The target is the flagellar assembly factor FliW from Campylobacterales: MQFELKLPLLGFESIKQMKLTKIDDIFMQLENDTDDNKPSFTLINPFVLKPYEIDIPDSVLALLEINENSNILIFNIVVIHKPLNKSTINFLAPLIFNTDTNTMVQTILDGKAAQNHGMSECIGDFLNQGEAENA

The starting binder is a nanobody, numbered sequentially along its chain: QVQLQESGGGLVQPGGSLRLSCAASGDIPRNSPVGWYRQSPGKQRELVATIVSVLGTNHVYSVKGRFTISRENAKNAWYLQMNSLKPEDTGVYYCHARVGLKSNSWGQGTQVTVSS

A model of the two together, with the target as the first chain:
């Protein structure tokens, strides 16, 4: 699914549109649909890790035309390492998607929410529970 | 403000099954994650399962294969089917949703006790 990027990504100001596709039930791929030198990002649903607390800035709500009835997605960039549980997530800079307007932005959280969110947290710290009993 | 209410908790013997239900007082967008958490005495609230509709497909995650989350969007409800219950599953189970622009909304909790 294609989304119009409403603010420049860090270091990639020429990119105006990105394609979001599914990898699996946890991870998504975000890539520029244009040719060579395109950035590609792996995203994670942060709610599989924790009850992710964010306050969407009013400027983002305006840019994406978000209201109480909007269908929004929230994903975070993950840097994949081996083994997978060593991968790191940026909780401080979520990607916000409005699927009703096909628009997106990356925002940087501040205030109270930012105090509990790191830029590079190990996802294995949140995924350690439960699987030993699945047979 | 959307309110969440759990039901279906109770006392069950080891190896038994329970089905928890969560009812929301209003519409929850399909792209909003909903789920279940639990809290045992002296421990932090932990994820049990979550489901979200992304681009027309459901993304489902459960920490235990014995537990299955499902969602009925038409009823503003989601469910946790718990099979092969063990004493360690004892705790208070909370339904969860990201509602509107808020980060998290929680139910009041329902007690699940697995004991002989």
């Amino acid at each position: 699914m294609q989304f119009e990027l409403k603010l420049p990504l860090l270091g990639f100001e020429s990119i105006k549109q990105m394609k979001l596709t599914k990898i699996d039930d946890i991870f998504m791929q975000l890539e520029n649909d244009t040719d060579d030198n395109k950035p590609s990002f792996t995203l994670i649903n942060p709610f599989v890790l924790k009850p992710y607390e964010i306050d969407i800035p009013d400027s983002v709500l305006a840019l994406l035309e978000i209201n109480e009835n909007s269908n929004i997605l929230i994903f975070n960039i993950v840097v994949i390492h081996k083994p997978l549980n060593k991968s790191t997530i940026n909780f401080l800079a979520p990607l916000i998607f409005n699927t009703d307007t096909n628009t997106m932005v990356q925002t940087i959280l501040d205030g109270k929410a930012a105090q509990n969110h790191g830029m590079s947290e190990c996802i294995g710290d949140f995924l350690n529970q439960g699987e030993a009993e699945n047979a | 403000q959307v309110q969440l209410q759990e039901s279906g908790g109770g006392l069950v013997q080891p190896g038994g099954s329970l089905r928890l239900s969560c009812a929301a007082s209003g519409d929850i967008p399909r792209n909003s994650p909903v789920g279940w958490y639990r809290q045992s005495p002296g421990k932090q609230r932990e994820l049990v399962a979550t489901i979200v509709s992304v681009l027309g497909t459901n993304h489902v995650y459960s920490v235990k294969g014995r537990f299955t989350i499902s969602r009925e969007n038409a009823k503003n409800a989601w469910y946790l089917q718990m099979n092969s219950l063990k004493p360690e599953d004892t705790g208070v189970y909370y339904c969860h949703a990201r509602v509107g622009l808020k980060s998290n909304s929680w139910g009041q909790g329902t007690q699940v006790t697995v004991s002989s």

Structures and outcomes alike are computed rather than measured, with binding predicted from how a model scores the interface.

What does L101I, in the nanobody's CDR3, do to the starting design? The variant is predicted to bind more tightly and becomes the best design so far. Leucine and isoleucine both rest against target Leu61, while binder Asn104 gains a hydrogen bond to target Glu53. Branching nearer the backbone may settle the loop differently while preserving the hydrophobic contact.

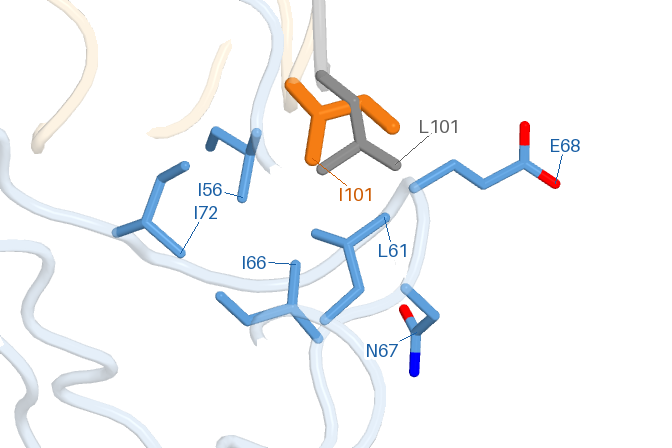
L101I near target Leu61, Ile66 and Ile72, with the old side chain gray, the new one orange and target residues blue. Each close-up shows one of several predicted models, with close polar atoms joined by dashes; some don't hold up in repeat predictions, and the text doesn't count them.

How does the design respond to R98A, also in CDR3? The modelled interface deteriorates sharply. Binder Arg98 lay against target Phe47, Ile72 and Ile74 and hydrogen-bonded to the Ile72 backbone; with alanine, the model cannot place the nanobody reliably. Arginine's long carbon chain and polar tip probably serve together as an anchor that a methyl group cannot replace.

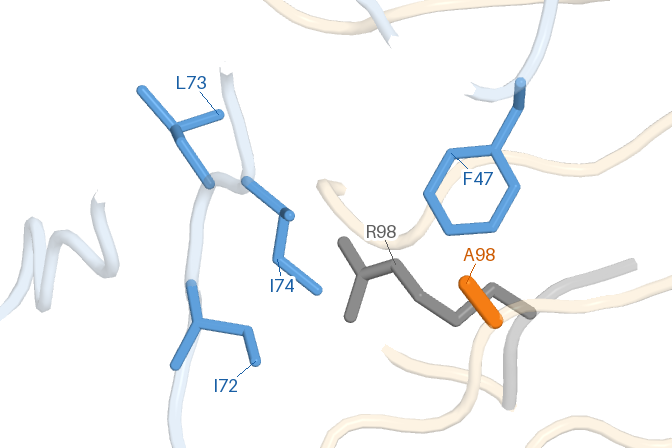
R98A beside target Phe47, Ile72 and Ile74.

What about V52L in CDR2 together with R98F? This variant is inferior by the score. Binder Val52 only grazed target Asn45, whereas leucine reaches target Phe75. Binder Phe98 keeps target Phe47 and Ile74 and adds Ile54, but gives up both the packing and the hydrogen bond at Ile72. The new hydrophobic contacts may not repay that loss, although neither mutation is tested alone.

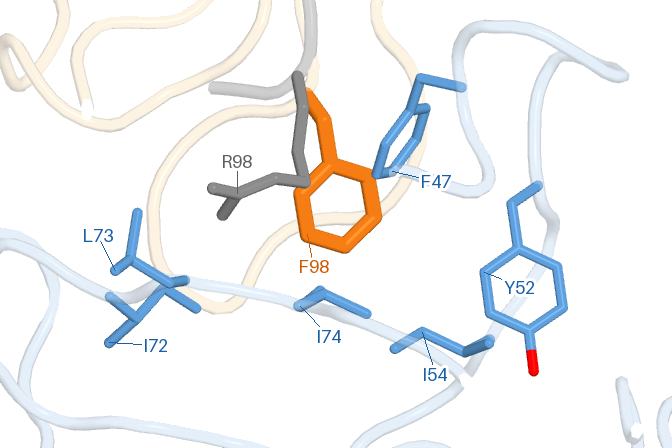
R98F among target Phe47, Ile54, Ile72 and Ile74.

What follows from R30S in CDR1? It is predicted to impair binding. Binder Arg30 merely brushed target Asn71, serine makes no lasting contact, and binder Leu55 slips off target Met28. These small changes do not clearly explain the result.

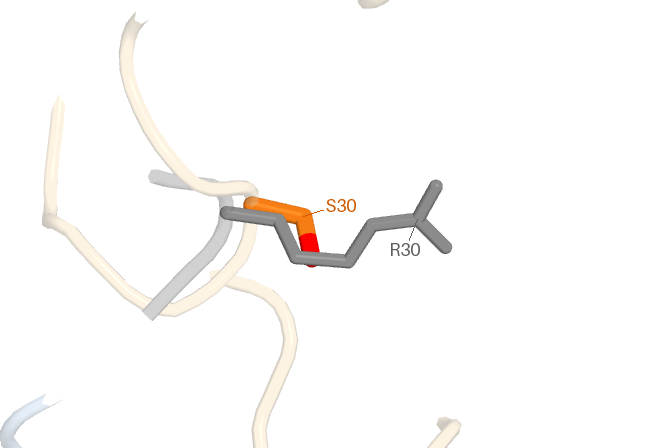
R30S, with no target residue close enough to be drawn.

How do N31M in CDR1 and V54W in CDR2 fare together? The variant ranks far worse and has no dependable binding mode. Binder Asn31 had touched target Asn71 and Leu73 and hydrogen-bonded to Thr99, while binder Val54 sat against target Met28, Leu73 and Phe75. Methionine gives up the polar amide and tryptophan needs much more room, so either could be responsible.

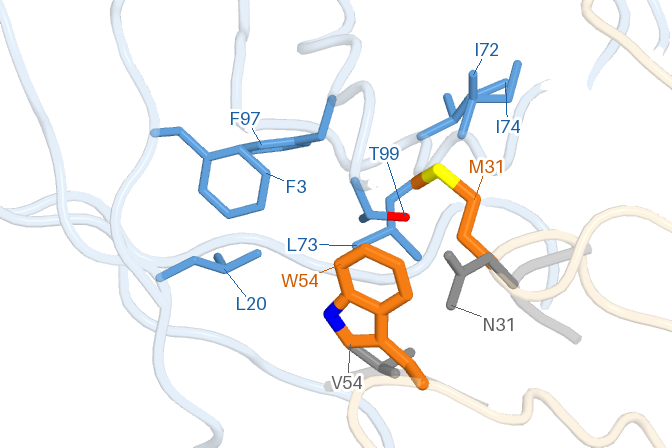
N31M and V54W overlaid on the earlier design's pose, near target Leu20, Leu73 and Thr99.

What happens when I101F puts an aromatic ring in CDR3? The variant is predicted to bind much more weakly. Binder Ile101 had nestled against target Leu61, but with phenylalanine the placement of the nanobody becomes uncertain. In this version of the loop, a rigid ring may fit less readily than an aliphatic side chain.

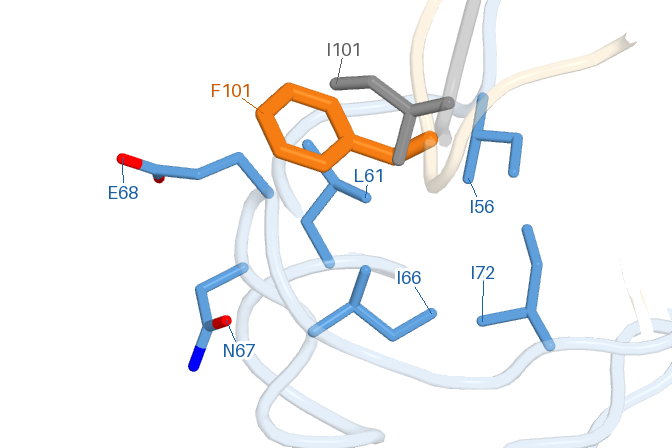
I101F near target Leu61, Ile66 and Ile72.

What is the effect of I101L with S103D, both in CDR3? The modelled interface deteriorates severely, and no reliable complex emerges. Binder Ile101 had contacted target Leu61, and binder Ser103 had hydrogen-bonded to the backbone of target Ile54. Since the variant is simply the starting design plus S103D, suspicion falls on the aspartate. It lacks serine's hydrogen-bond donor and brings negative charge toward target Glu53 and Asp55.

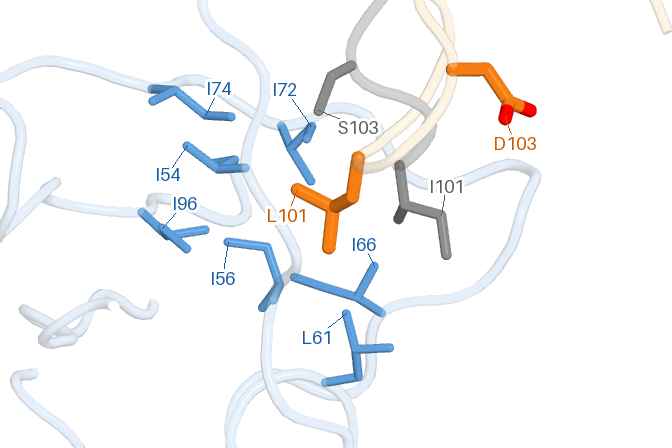
I101L and S103D near target Ile54, Ile56 and Leu61.

Where do T57D and H59Y, both in CDR2, leave the design? The pair is far inferior by the score. Binder Thr57 skimmed target Lys22, and aspartate forms no steady contact despite its complementary charge. Binder Tyr59 meets target Lys22, Asp25 and Met28, as histidine did. However, binder Thr50, Val54 and Leu55 lose their respective contacts with target Val48, Phe75 and Met28, suggesting that one or both mutations unseat CDR2.

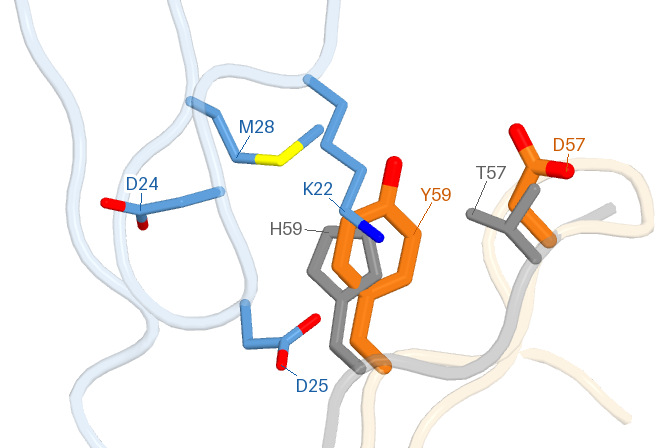
T57D and H59Y near target Lys22, Asp25 and Met28.

What comes of combining L55I in CDR2 with H96S in CDR3? The combination is predicted to impair binding greatly. Binder Ile55 retains target Met1 and Leu20 but trades Met28 for Thr21. Binder His96 lightly touched target Phe47 and Pro51; serine holds neither, and binder Asn104 also stops packing against Pro51. Histidine may support CDR3 here, but the two mutations cannot be separated.

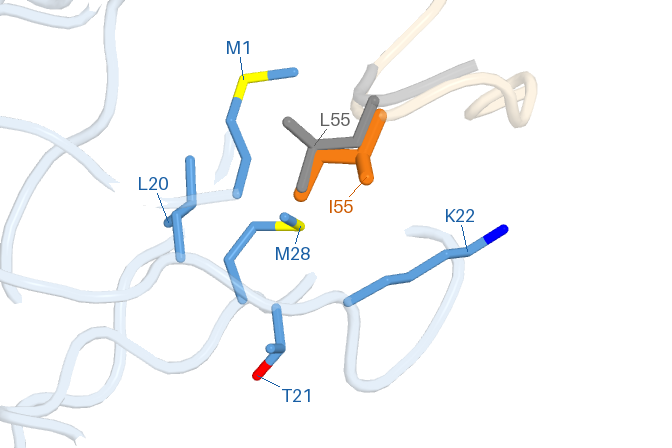
L55I beside target Met1, Leu20, Thr21 and Met28.

How does H59R in CDR2 perform alongside I101W in CDR3? The variant ranks much worse, with no trustworthy docking. Binder His59 had lain against target Lys22, Asp25 and Met28, and binder Ile101 against target Leu61. Arginine could be repelled by Lys22, while tryptophan could crowd the site, as phenylalanine may have done.

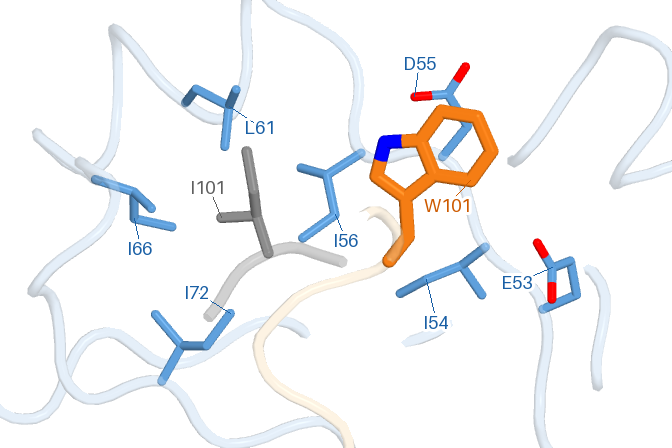
I101W overlaid on the earlier design's pose, near target Ile56, Leu61 and Ile66.

What do P33Y in CDR1 and H59L in CDR2 do? The score is essentially unchanged, so the best design so far still carries only L101I. Binder Tyr33 keeps proline's contact with target Phe47, adds Asn45 and Ile74, and hydrogen-bonds to the Ile74 backbone. Binder Leu59 keeps histidine's partners and adds target Phe75. Meanwhile, binder Arg98 leaves target Ile74 and binder Ile101 moves from target Leu61 to Glu68, so gains and losses may cancel.

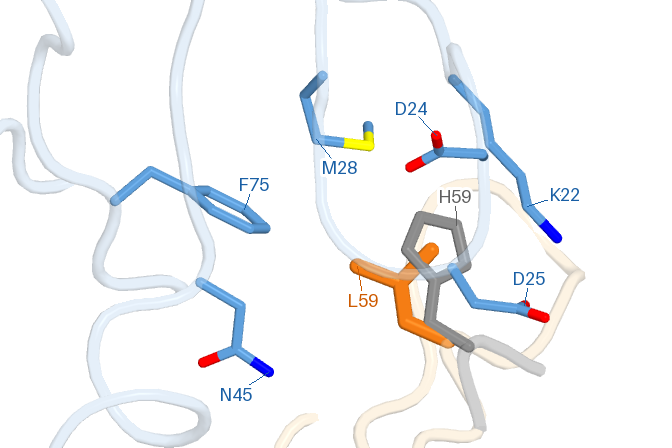
H59L near target Lys22, Asp25, Met28 and Phe75.

What results from P29A in CDR1 with N104F in CDR3? The modelled interface improves, and both mutations enter the best design so far. Binder Pro29 only grazed target Ser70 and Asn71, and alanine has no stable partner. Binder Asn104 had hydrogen-bonded to target Glu53 and the Pro51 backbone; phenylalanine instead lies against target Phe47, Tyr52, Glu53 and Ile54. Covering this partly hydrophobic patch plausibly helps, though P29A may contribute. The wider interface also shifts: binder Val52 gains target Asn45, Phe47 and Val48, and binder Ile101 now meets target Ile66, Glu68 and Ile72.

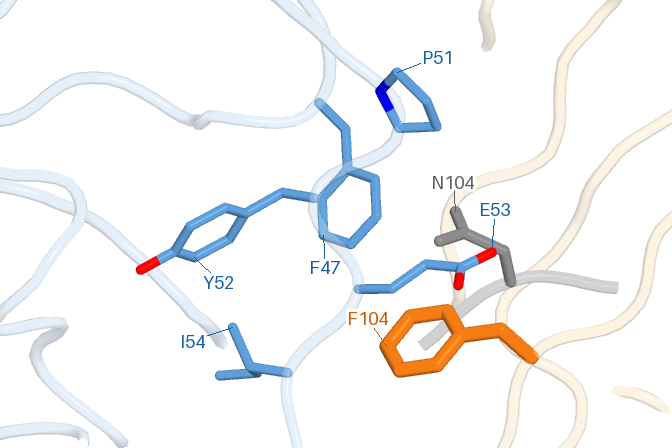
N104F beside target Phe47, Pro51, Tyr52, Glu53 and Ile54.

On this background, what happens with V54I and I101F? The variant is predicted to bind more weakly. Binder Ile54 adds target Asp25 to valine's partners, Lys22 and Met28. This time binder Phe101 finds a place, against target Leu61, Ile66, Asn67 and Glu68, but it loses Ile72. Binder Lys102 also loses its hydrogen bond to the target Ile56 backbone. The ring may displace the loop, though V54I could share the cost.

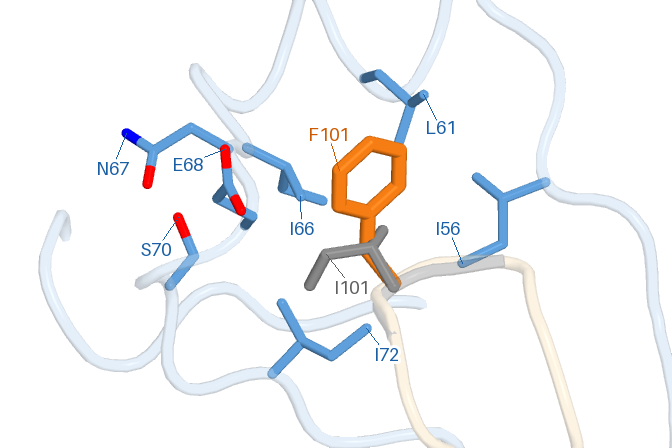
I101F among target Leu61, Ile66, Asn67, Glu68 and Ile72.

How does the design take N31F in CDR1 with H59K in CDR2? It ranks worse. Binder Asn31 was now hydrogen-bonding to the target Ile72 backbone, which a phenylalanine side chain cannot do, and the ring finds no consistent partner. Binder His59 rested on target Asp25, whereas lysine puts a positive charge close to target Lys22. The lost bond and the repulsion are both plausible causes.

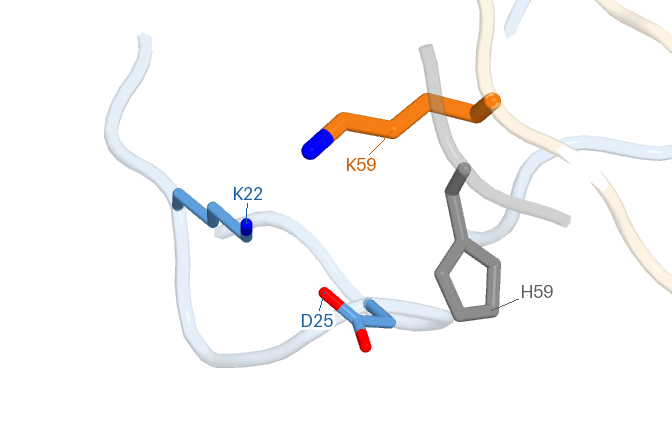
H59K near target Lys22 and Asp25.

What if V54S and L55A shrink neighbouring side chains in CDR2? Predicted binding stays about the same, and the mutations are not kept. Binder Val54 had contacted target Lys22 and Met28, and binder Leu55 target Leu20, Thr21 and Lys22. Serine and alanine only skim the surface, while binder Leu47 regains target Val48. On this background, bulk at these CDR2 positions appears to contribute little.

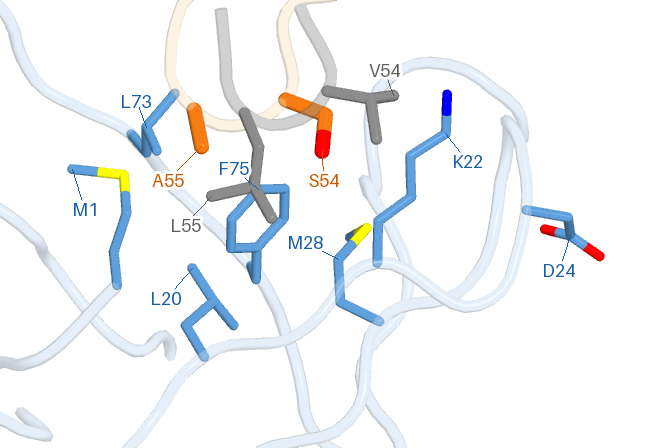
V54S and L55A near target Met1, Leu20, Lys22 and Met28.

What about tryptophan in both CDR2 and CDR3, through V54W and R98W? The variant is inferior by the score. Binder Trp54 adds target Leu20 and Leu73, while its neighbour Leu55 loses target Leu20 and Thr21. Binder Trp98 spreads over target Phe47, Ile54, Ile56 and Ile74 and hydrogen-bonds to the Tyr52 backbone, but abandons arginine's contact with Ile72. R98F lost Ile72 too, hinting that this contact matters more than broad coverage.

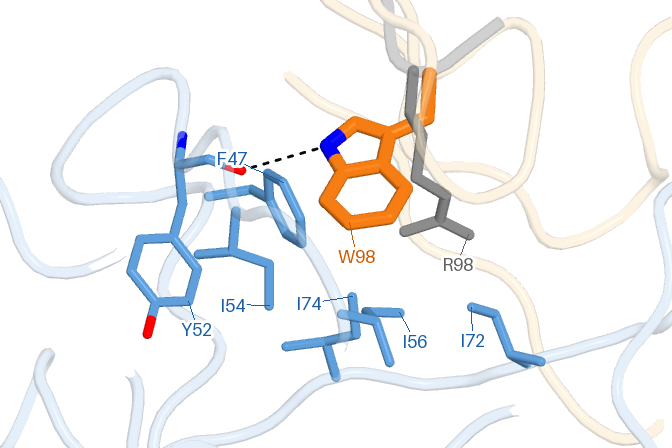
R98W among target Phe47, Tyr52, Ile54, Ile56, Ile72 and Ile74.

How do the polar mutations V54Q and I101K fare? They are predicted to impair binding severely, and the model settles on no convincing complex. Binder Val54 had touched target Lys22 and Met28, and binder Ile101 target Ile66, Glu68 and Ile72. Since polar serine was tolerated at binder position 54, the likelier cause is lysine's charge among the target's isoleucines, even with Glu68 nearby. Glutamine's role remains unresolved.

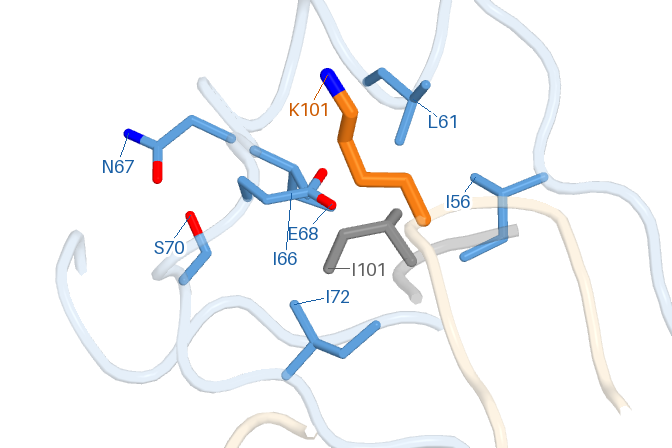
I101K near target Ile66, Glu68 and Ile72.

What do I101L and F104Y do together in CDR3? The variant is superior by the score, and both mutations are kept. Binder Leu101 retains target Ile66 and Glu68 and exchanges Ile72 for Asn67. Binder Tyr104 stays against target Phe47 and Glu53, packs less broadly than phenylalanine, and hydrogen-bonds to the target Ile54 backbone. Binder Val54 also recovers target Leu73 and Phe75. A ring that both packs and hydrogen-bonds may suit this site, although the credit cannot be divided between the mutations.

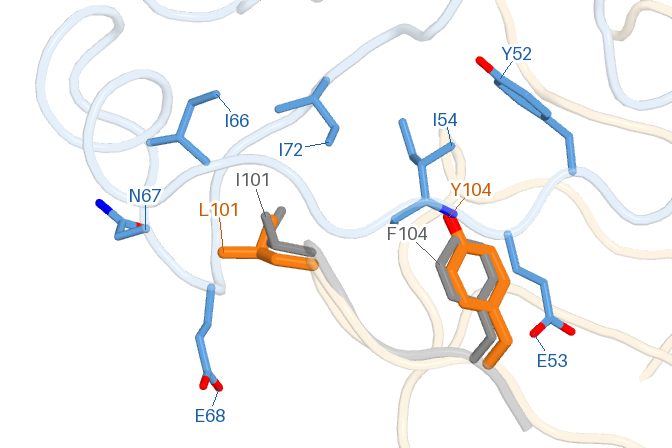
I101L and F104Y near target Glu53, Ile54, Ile66, Asn67 and Glu68.

This variant is the best overall, with a confidently modelled interface and much tighter predicted binding than the starting design. Because binder position 101 has returned to leucine, the net mutations are P29A and N104Y.

Its sequence is: QVQLQESGGGLVQPGGSLRLSCAASGDIARNSPVGWYRQSPGKQRELVATIVSVLGTNHVYSVKGRFTISRENAKNAWYLQMNSLKPEDTGVYYCHARVGLKSYSWGQGTQVTVSS

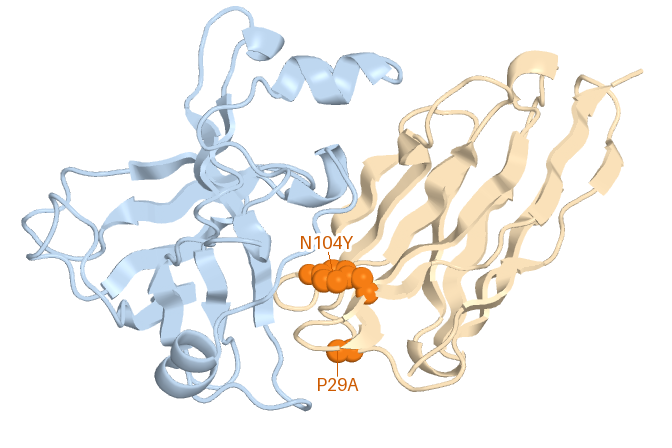
The final complex, with the target pale blue, the binder pale orange and the side chains that differ from the start as orange spheres.

For FliW, the predictions favor an interface led by CDR3. They favor arginine at binder position 98, against target Ile72, and leucine or isoleucine at 101, toward target Leu61 or Ile66, with the choice perhaps depending on the rest of the loop. At binder position 104 they favor an aromatic ring against target Phe47 and Glu53, with tyrosine also bonding to the Ile54 backbone. In the final model, binder Lys102 forms salt bridges with target Asp55 and Asp58, and binder His96 and Trp106 pack against target Pro51 and hydrogen-bond to Glu53.

Around this core, the predictions favor retaining binder Arg30, Asn31 and an uncharged, moderately sized residue such as histidine at 59. Binder Leu47, Thr50 and Tyr61 cover target Val48, while binder positions 54 and 55 can be made smaller at little predicted cost. The predictions disfavor alanine or aromatics at binder position 98, aromatics or lysine at 101, aspartate at 103 and positive charge at 59, though several of these lessons rest on paired mutations.